Scientist: The target is the pyridoxamine 5'-phosphate oxidase N-terminal domain-containing protein from Nocardiopsis.

Target sequence: MALPAPRAASLTDEPPGAWTDVLAHLEETAGTAWLTTTRRDGGPHTRPVLAVWVDGRACFASGEGTAKSRRLVRDARVSLALDTGRLHAVVEGTAEPVLDAEPLERVALAYADRYGWAPTPGDGFLTGSQGAPTAGPPPYRAYAIAPAAVYAFPAGDDLGHGPTRWTFDG

Starting minibinder sequence: DREVELARRFMERVLEAARREGYEVDIREVRYLPSRRRVIIVLRVRRRDGSEMIVIVLAAGRDPAANERARRRLEEVLREV

A model of the two together, with the target as the first chain:
């Protein structure tokens, strides 16, 4: 069953981007993304993560027992910012653990594909021979961000649209 | 493709050795990762309790060091099954 298309809104006089085009570009992207979570006092905490795009959602991994993982249990709202070279993107939404075997396998394969890091998926975790540099020791919980909004700001000449917000309603 | 074929043949030899040691392992999927010149090999491994797991290794058709790392990775996992 196809997910409903998000609502697009141009942030300028230029035409808005099409979500399917921007998502296709994001799904091919590799590189550092910046994840913002909520501290206990309500303020933001931002740190680098390696993101992959799986099943239309941005995903990241976090070592079980890290402060990042504990913050996500308390408050799952997140923001993820990235620069693909061709656009700047911000994803706002809720981080959901990826517990089911088949989606978790797809996350592991995406990490192998994009970063050459091949964790073993199993029992709701990613494990492996080497830890990711910014994620602490294994095991890792994978998270997929259920988006509420995505923003894209063209950073080069080739995308053919202006800054755009997509809003996802459940 | 030739890169994929060489890596698959290497891994098949590794799996034959593992099976002689009593392990139940098979190749489930093989695909090429051109950006890193590596072959992703998804292996299915049966644990001693009868459950199954997958192991993902990165091999190469023309890089013996990468293939040796893939073999060692599999052996690490097998020691824990």
């Amino acid at each position: 069953m196809a997910l409903p298309a998000p609502r697009a809104a141009s942030l300028t006089d230029e035409p808005p981007g099409a979500w399917t085009d921007v998502l296709a570009h994001l799904e091919e992207t590799a590189g550092t993304a910046w994840l913002t979570t909520t501290r206990r006092d309500g303020g933001p905490h931002t740190r680098p993560v390696l993101a992959v795009w799986v099943d239309g959602r941005a995903c990241f991994a976090s070592g079980e027992g890290t402060a990042k993982s504990r913050r996500l249990v308390r408050d799952a709202r997140v923001s993820l910012a990235l620069d693909t070279g061709r656009l700047h993107a911000v994803v706002e939404g809720t981080a959901e653990p990826v517990l089911d075997a088949e989606p978790l396998e797809r996350v592991a394969l995406a990490y192998a594909d994009r970063y050459g890091w091949a964790p073993t998926p199993g029992d709701g975790f990613l494990t492996g021979s080497q830890g990711a540099p910014t994620a602490g020791p294994p095991p890792y919980r994978a998270y997929a961000i259920a988006p509420a909004a995505v923003y894209a700001f063209p950073a080069g000449d080739d995308l053919g649209h202006g800054p755009t917000r997509w809003t996802f309603d459940g | 493709d030739r890169e994929v074929e060489l890596a698959r043949r290497f891994m098949e030899r590794v799996l034959e050795a593992a099976r002689r040691e009593g392990y139940e392992v098979d190749i489930r999927e093989v695909r090429y990762l051109p950006s890193r010149r590596r072959v992703i090999i998804v292996l299915r491994v049966r644990r001693r309790d009868g459950s199954e797991m997958i192991v993902i290794v990165l091999a190469a058709g023309r890089d013996p060091a990468a293939n040796e790392r893939a073999r060692r990775r599999l052996e690490e996992v097998l020691r824990e099954v």

Colleague: All the structures and binding effects we discuss are computed predictions, not measurements.

Scientist: True or false: R31→Q + R36→P would cost the binder some of its binding.

Colleague: True, the predicted loss is large. R31, on the binder's first strand, only grazes target L109, while R36, in the following loop, hydrogen-bonds to the backbone of target Y115 and lies against Y115 and G116. The variant has no reliable placement on the target. Proline cannot donate that bond and restricts the loop, but either change could be responsible.

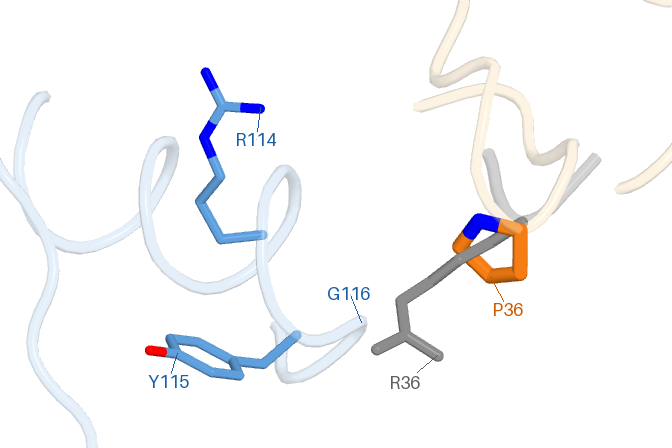
R36→P is shown near target R114, Y115 and G116, with the variant laid onto the earlier design's pose, the old side chain gray, the new one orange and target residues blue. Throughout, dashed lines are the polar contacts of just the one model drawn; some don't hold up in repeat predictions, and the text doesn't count them.

Scientist: True or false: R31→F + R36→Y would outperform the working design.

Colleague: False, it is predicted to do far worse. Two flexible, positive side chains become rigid rings, and no dependable complex emerges. Tyrosine may be unable to reach the target backbone as R36 does, though its effect cannot be separated from the phenylalanine's.

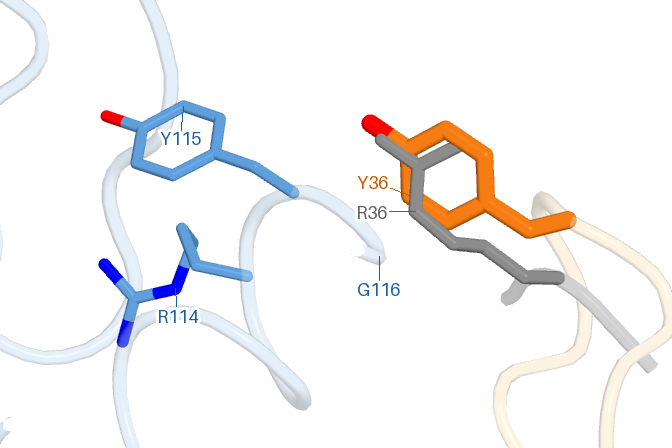
R36→Y is shown with target R114, Y115 and G116.

Scientist: Does I40→F, on the binder's second strand, strengthen or weaken the complex?

Colleague: It greatly weakens the modelled complex. I40 rests against target A112 and D113, on a helix, and with phenylalanine the binding arrangement becomes uncertain. I infer that a ring needs more room than this spot offers.

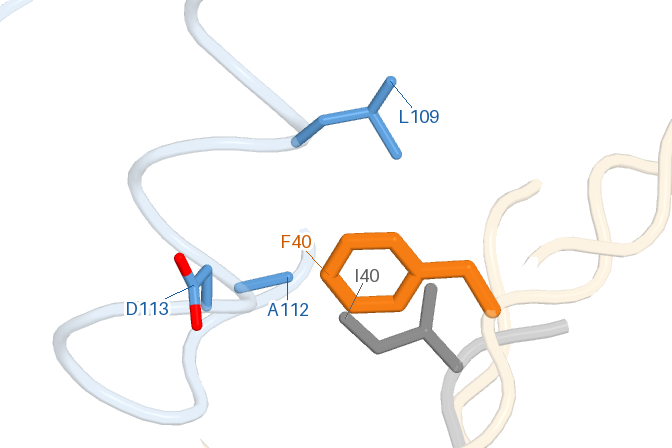
I40→F is shown with target L109, A112 and D113.

Scientist: Should I54→Y, on the third strand, be considered a downgrade?

Colleague: Yes, a large predicted downgrade. I54 sits against target E105 and P121, whereas the tyrosine variant finds no convincing fit. Its bulk or its polar hydroxyl could be the obstacle.

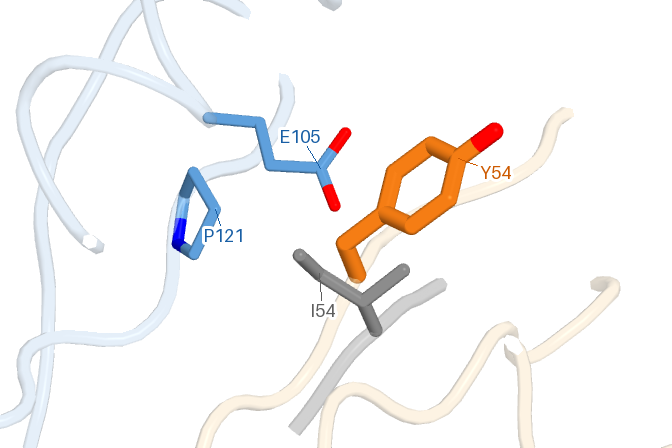
I54→Y is shown with target E105 and P121.

Scientist: Is R36→W expected to keep, gain or lose binding?

Colleague: It is likely to lose binding, plainly though less severely than the earlier variants. Arginine's hydrogen bond to the backbone of target Y115 gives way to an unresolved interface. A broad, stiff indole probably has trouble presenting a donor at this end of the target helix.

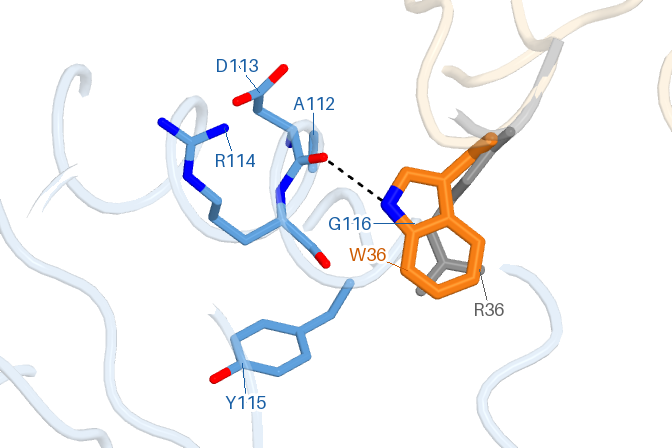
R36→W is shown with target A112, D113, R114, Y115 and G116.

Scientist: True or false: R31→K would cost some binding.

Colleague: False, predicted binding is about the same. Lysine keeps the positive charge and forms a salt bridge with target D113, where arginine only brushed L109. The bridge brings no clear benefit, perhaps because water competes for these charges. The starting sequence remains the working design.

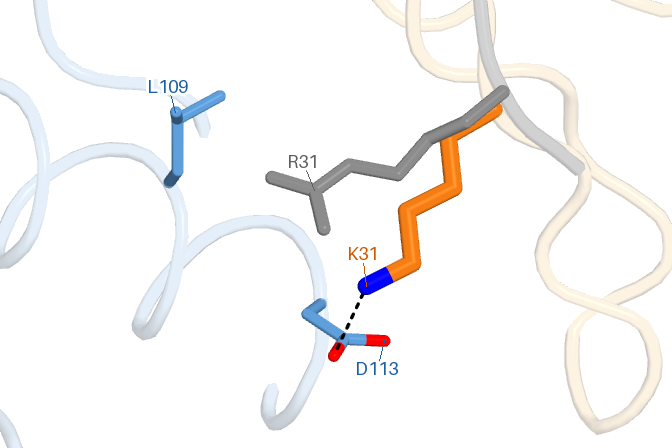
R31→K is shown with target L109 and D113.

Scientist: True or false: I54→F would outperform the working design.

Colleague: False, it is expected to fall far short. Isoleucine's fit against target E105 and P121 is replaced by no trustworthy arrangement. Phenylalanine lacks tyrosine's hydroxyl yet also fares badly, which points to the ring's size or shape.

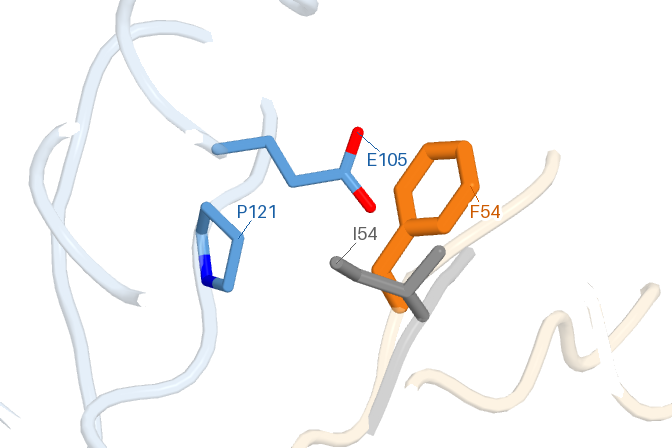
I54→F is shown with target E105 and P121.

Scientist: Does S35→R, in the binder loop, strengthen or weaken the complex?

Colleague: It plainly strengthens the predicted complex. Serine has no lasting contact, but arginine reaches target E28 and forms a salt bridge, despite coming near the positive target R114. Elsewhere, binder E76 gains a hydrogen bond to target S129, and binder R36 loses its bond to the Y115 backbone. The added reach and charge seem to outweigh the costs, and S35→R joins the working design.

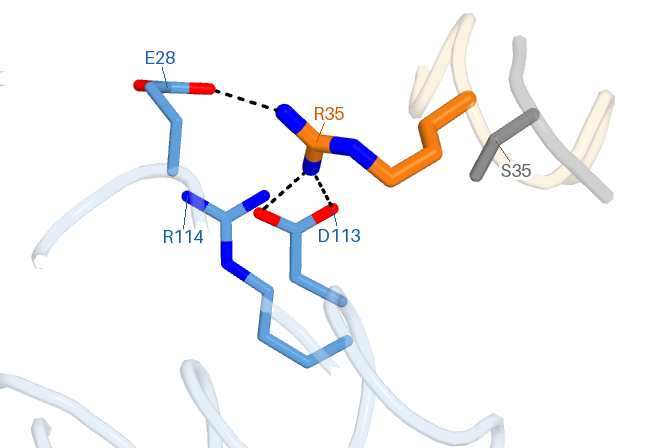
S35→R is shown with target E28, D113 and R114.

Scientist: Would R35→L + I54→F be a downgrade from that design?

Colleague: Yes, a steep one in the predictions. Leucine cannot make R35's salt bridge with target E28, and the ring replaces an isoleucine that now only skims target E105, T120 and P121. No clear binding mode remains. I54→F was already damaging alone, so this says little about leucine.

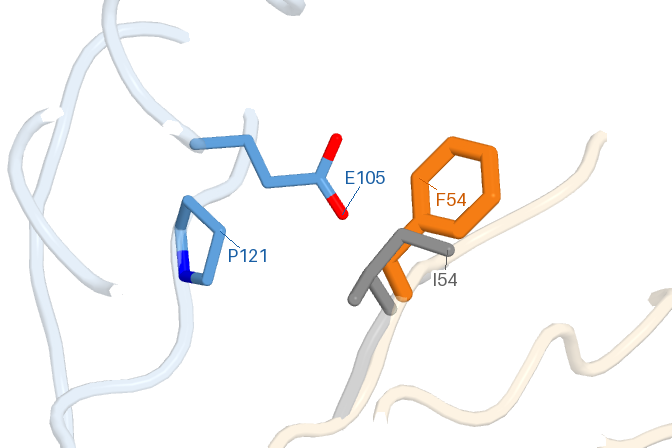
I54→F is shown with target E105 and P121.

Scientist: Is R28→Y + R47→K expected to keep, gain or lose binding?

Colleague: It is likely to lose a great deal. R28, on the binder's first strand, forms a salt bridge with target E105, while R47, on the second, has only marginal contact with target D123 at this stage. The variant cannot be placed with assurance. Removing the charge at 28 is a plausible cause, but this step does not isolate it.

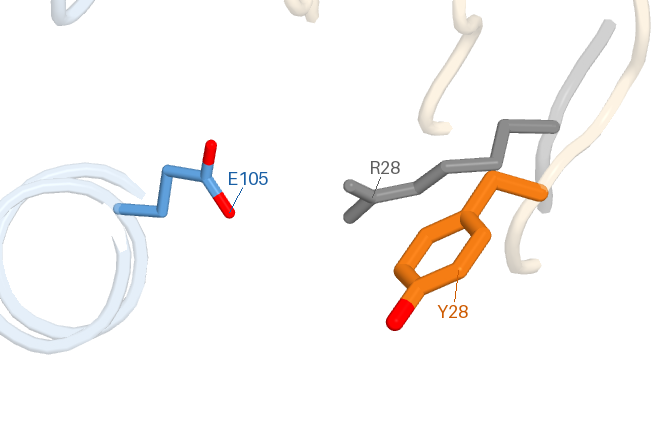
R28→Y is shown with target E105.

Scientist: True or false: R36→Q would cost some binding.

Colleague: False, there is a plain predicted gain. In the working design R36 leans on target D113, Y115 and G116 without its original hydrogen bond. Glutamine bonds to the backbone of D113 and R114 while staying against D113 and G116, and binder R35 now settles against R114. A compact amide may suit the exposed backbone at a helix end better than a long arginine or bulky tryptophan. R36→Q is carried forward.

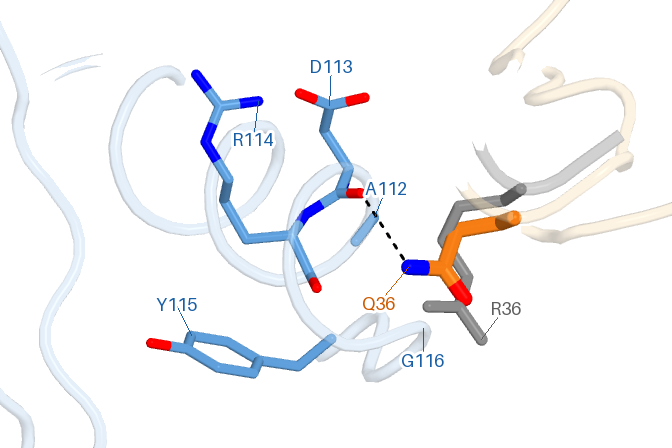
R36→Q is shown with target A112, D113, R114, Y115 and G116.

Scientist: True or false: I56→T, on the third strand, would outperform the working design.

Colleague: False, it is predicted to be far worse. I56 nestles against target A108, L109 and A118, all nonpolar, and the threonine variant has no well-defined position on the target. Threonine keeps the branching but is smaller and polar, so it probably underfills the patch and brings a hydroxyl into greasy surroundings.

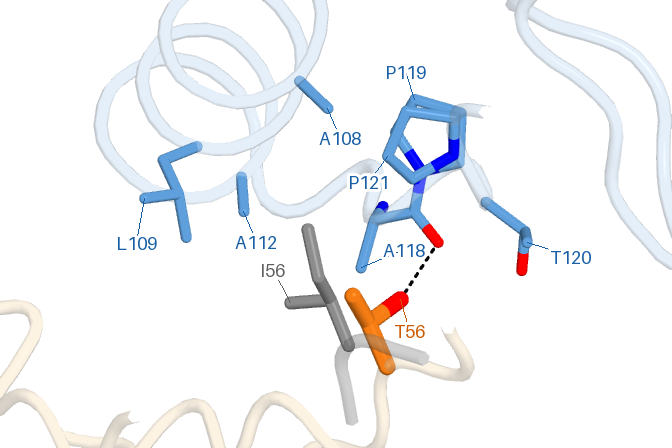
I56→T is shown with target A108, L109, A112, A118, P119, T120 and P121.

Scientist: Does R28→K strengthen or weaken the complex?

Colleague: It plainly weakens the computed complex. Lysine keeps the salt bridge with target E105, and binder I40 even gains contact with target L109, so the contacts do not explain the loss. Arginine's broader charged group might engage glutamate better, but that is conjecture. R28 stays.

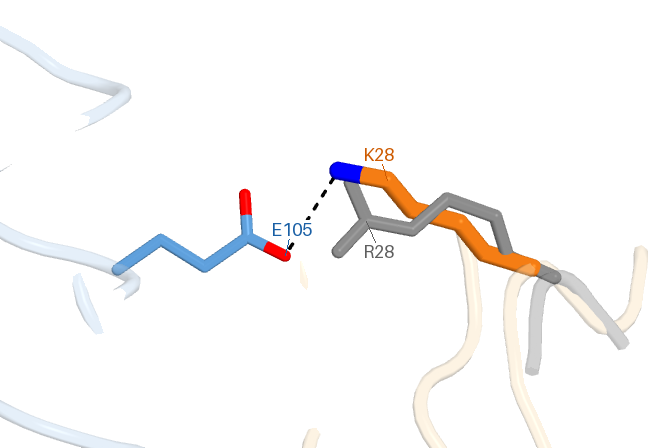
R28→K is shown with target E105.

Scientist: Should L33→F + M53→K be considered a downgrade?

Colleague: Yes, a large one by prediction. L33, on the binder's first strand, lies against target D113, and M53, on the third, just grazes target T120. With both changed, the interface is too uncertain to read. The ring might crowd the target helix, or the new charge might disturb the binder's strand; neither is tested alone.

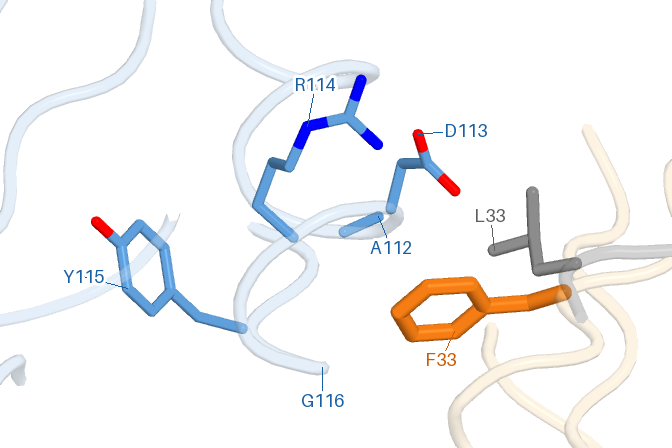
L33→F is shown with target A112, D113, R114, Y115 and G116.

Scientist: Is R35→Y expected to keep, gain or lose binding?

Colleague: It is likely to lose heavily. R35 now forms salt bridges with target E28 and D113 and rests against the like-charged R114. Tyrosine can make neither bridge, and no credible complex appears. Since arginine also beats serine here, a long, positive side chain seems to suit these acidic neighbours.

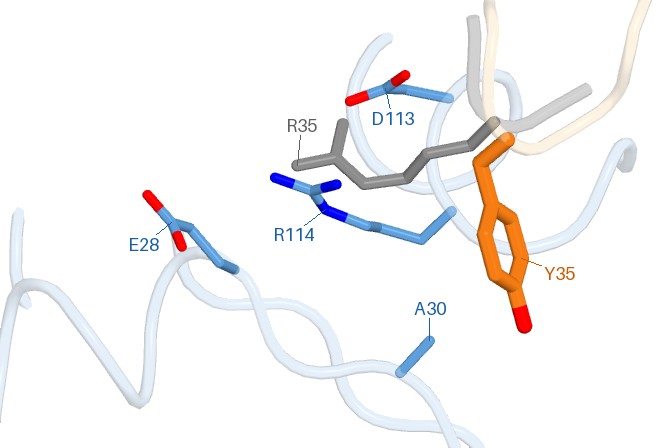
R35→Y is shown with target E28, A30, D113 and R114.

Scientist: True or false: R47→V + L58→F would cost some binding.

Colleague: True, and the expected cost is large. R47 currently forms a salt bridge with target D123, and L58, on the binder's third strand, lies against target G116. The variant's placement is unreliable. Valine removes the charge, while phenylalanine adds bulk right by the target backbone, and either could matter.

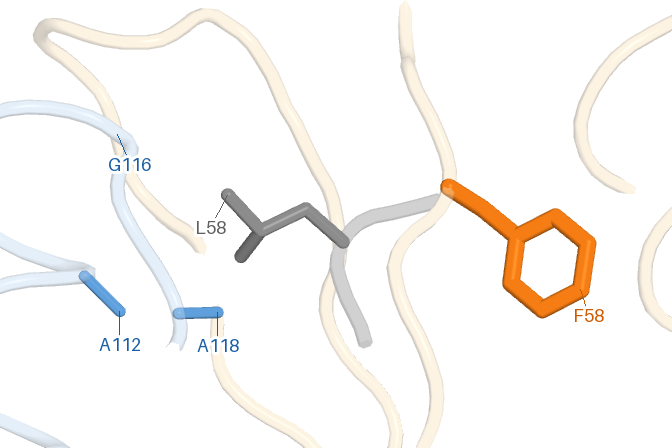
L58→F is shown with target A112, G116 and A118, with the variant laid onto the earlier design's pose.

Scientist: True or false: V42→I + L58→V would outperform the working design.

Colleague: False, it trails far behind in the predictions. V42, on the binder's second strand, only skims target E105 and L109, while L58 covers G116. These modest changes leave no settled binding mode. Isoleucine might crowd the helix, or valine might fall short of the glycine, but the pair cannot tell us which.

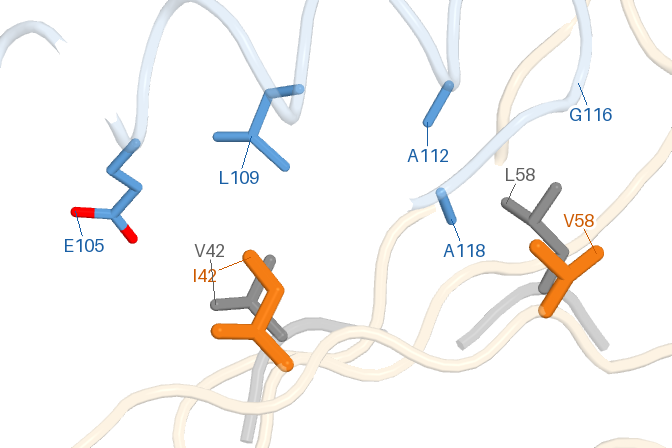
L58→V and V42→I are shown with target E105, L109, A112, G116 and A118.

Scientist: Does I54→V + R73→Q strengthen or weaken the complex?

Colleague: It plainly strengthens the modelled complex, and both changes are kept. Valine retains isoleucine's contact with target E105 but gives up P121, which binder I56 now touches. On the binder's second helix, glutamine keeps R73's hydrogen bond to the backbone of target A118 and drops the one to S129. Binder Q36 also gains contact with target Y115. Smaller side chains may let the surfaces seat better, though neither change can take the credit alone.

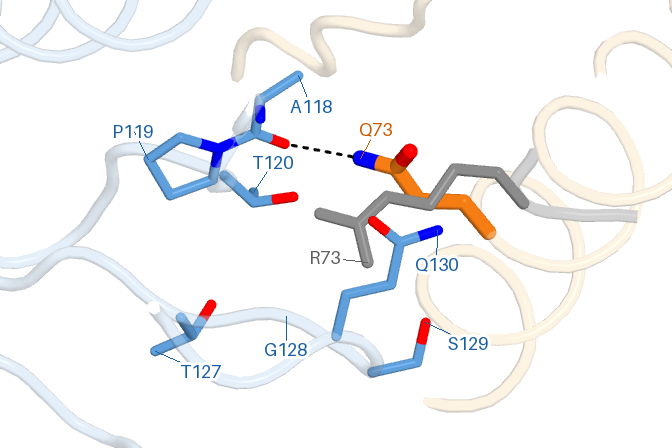
R73→Q is shown with target A118, P119, T120, T127, G128, S129 and Q130.

Scientist: Which design comes out best overall?

Colleague: The one carrying S35→R + R36→Q + I54→V + R73→Q. It is predicted to bind far better than the start, and its interface is modelled with confidence.

Final sequence: DREVELARRFMERVLEAARREGYEVDIREVRYLPRQRRVIIVLRVRRRDGSEMVVIVLAAGRDPAANERARRQLEEVLREV

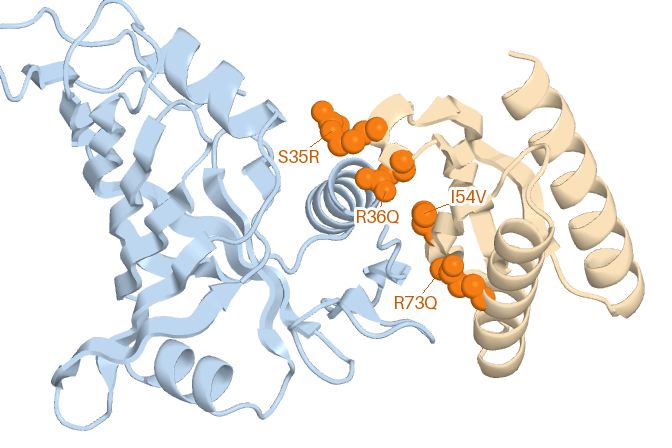
The whole final complex is shown with the target pale blue, the binder pale orange and the side chains that differ from the start as orange spheres.

Scientist: So what does this target want from a binder?

Colleague: The predictions favor aliphatic side chains of moderate size along the target's E105 to P121 stretch. Binder I56 covers A108, L109, A118 and P121, flanked by V54 against E105, L58 against G116 and A118, and L33 against D113.

Around these, they favor arginine at binder 28 for target E105 and at 35 near E28 and D113, although in the final model R35 rests against R114 without its earlier salt bridges. Binder R47 pairs with target D123, but its contribution is not isolated. Glutamine at 36 bonds to the backbone of target D113, R114 and G116, while binder Q73 bonds to the A118 backbone and E76 to S129.

They argue against aromatic rings at binder 35, 36, 40 and 54, threonine at 56 and lysine at 28. Rings at 28, 31, 33 and 58 fare badly too, but only in paired changes, so that warning is less certain.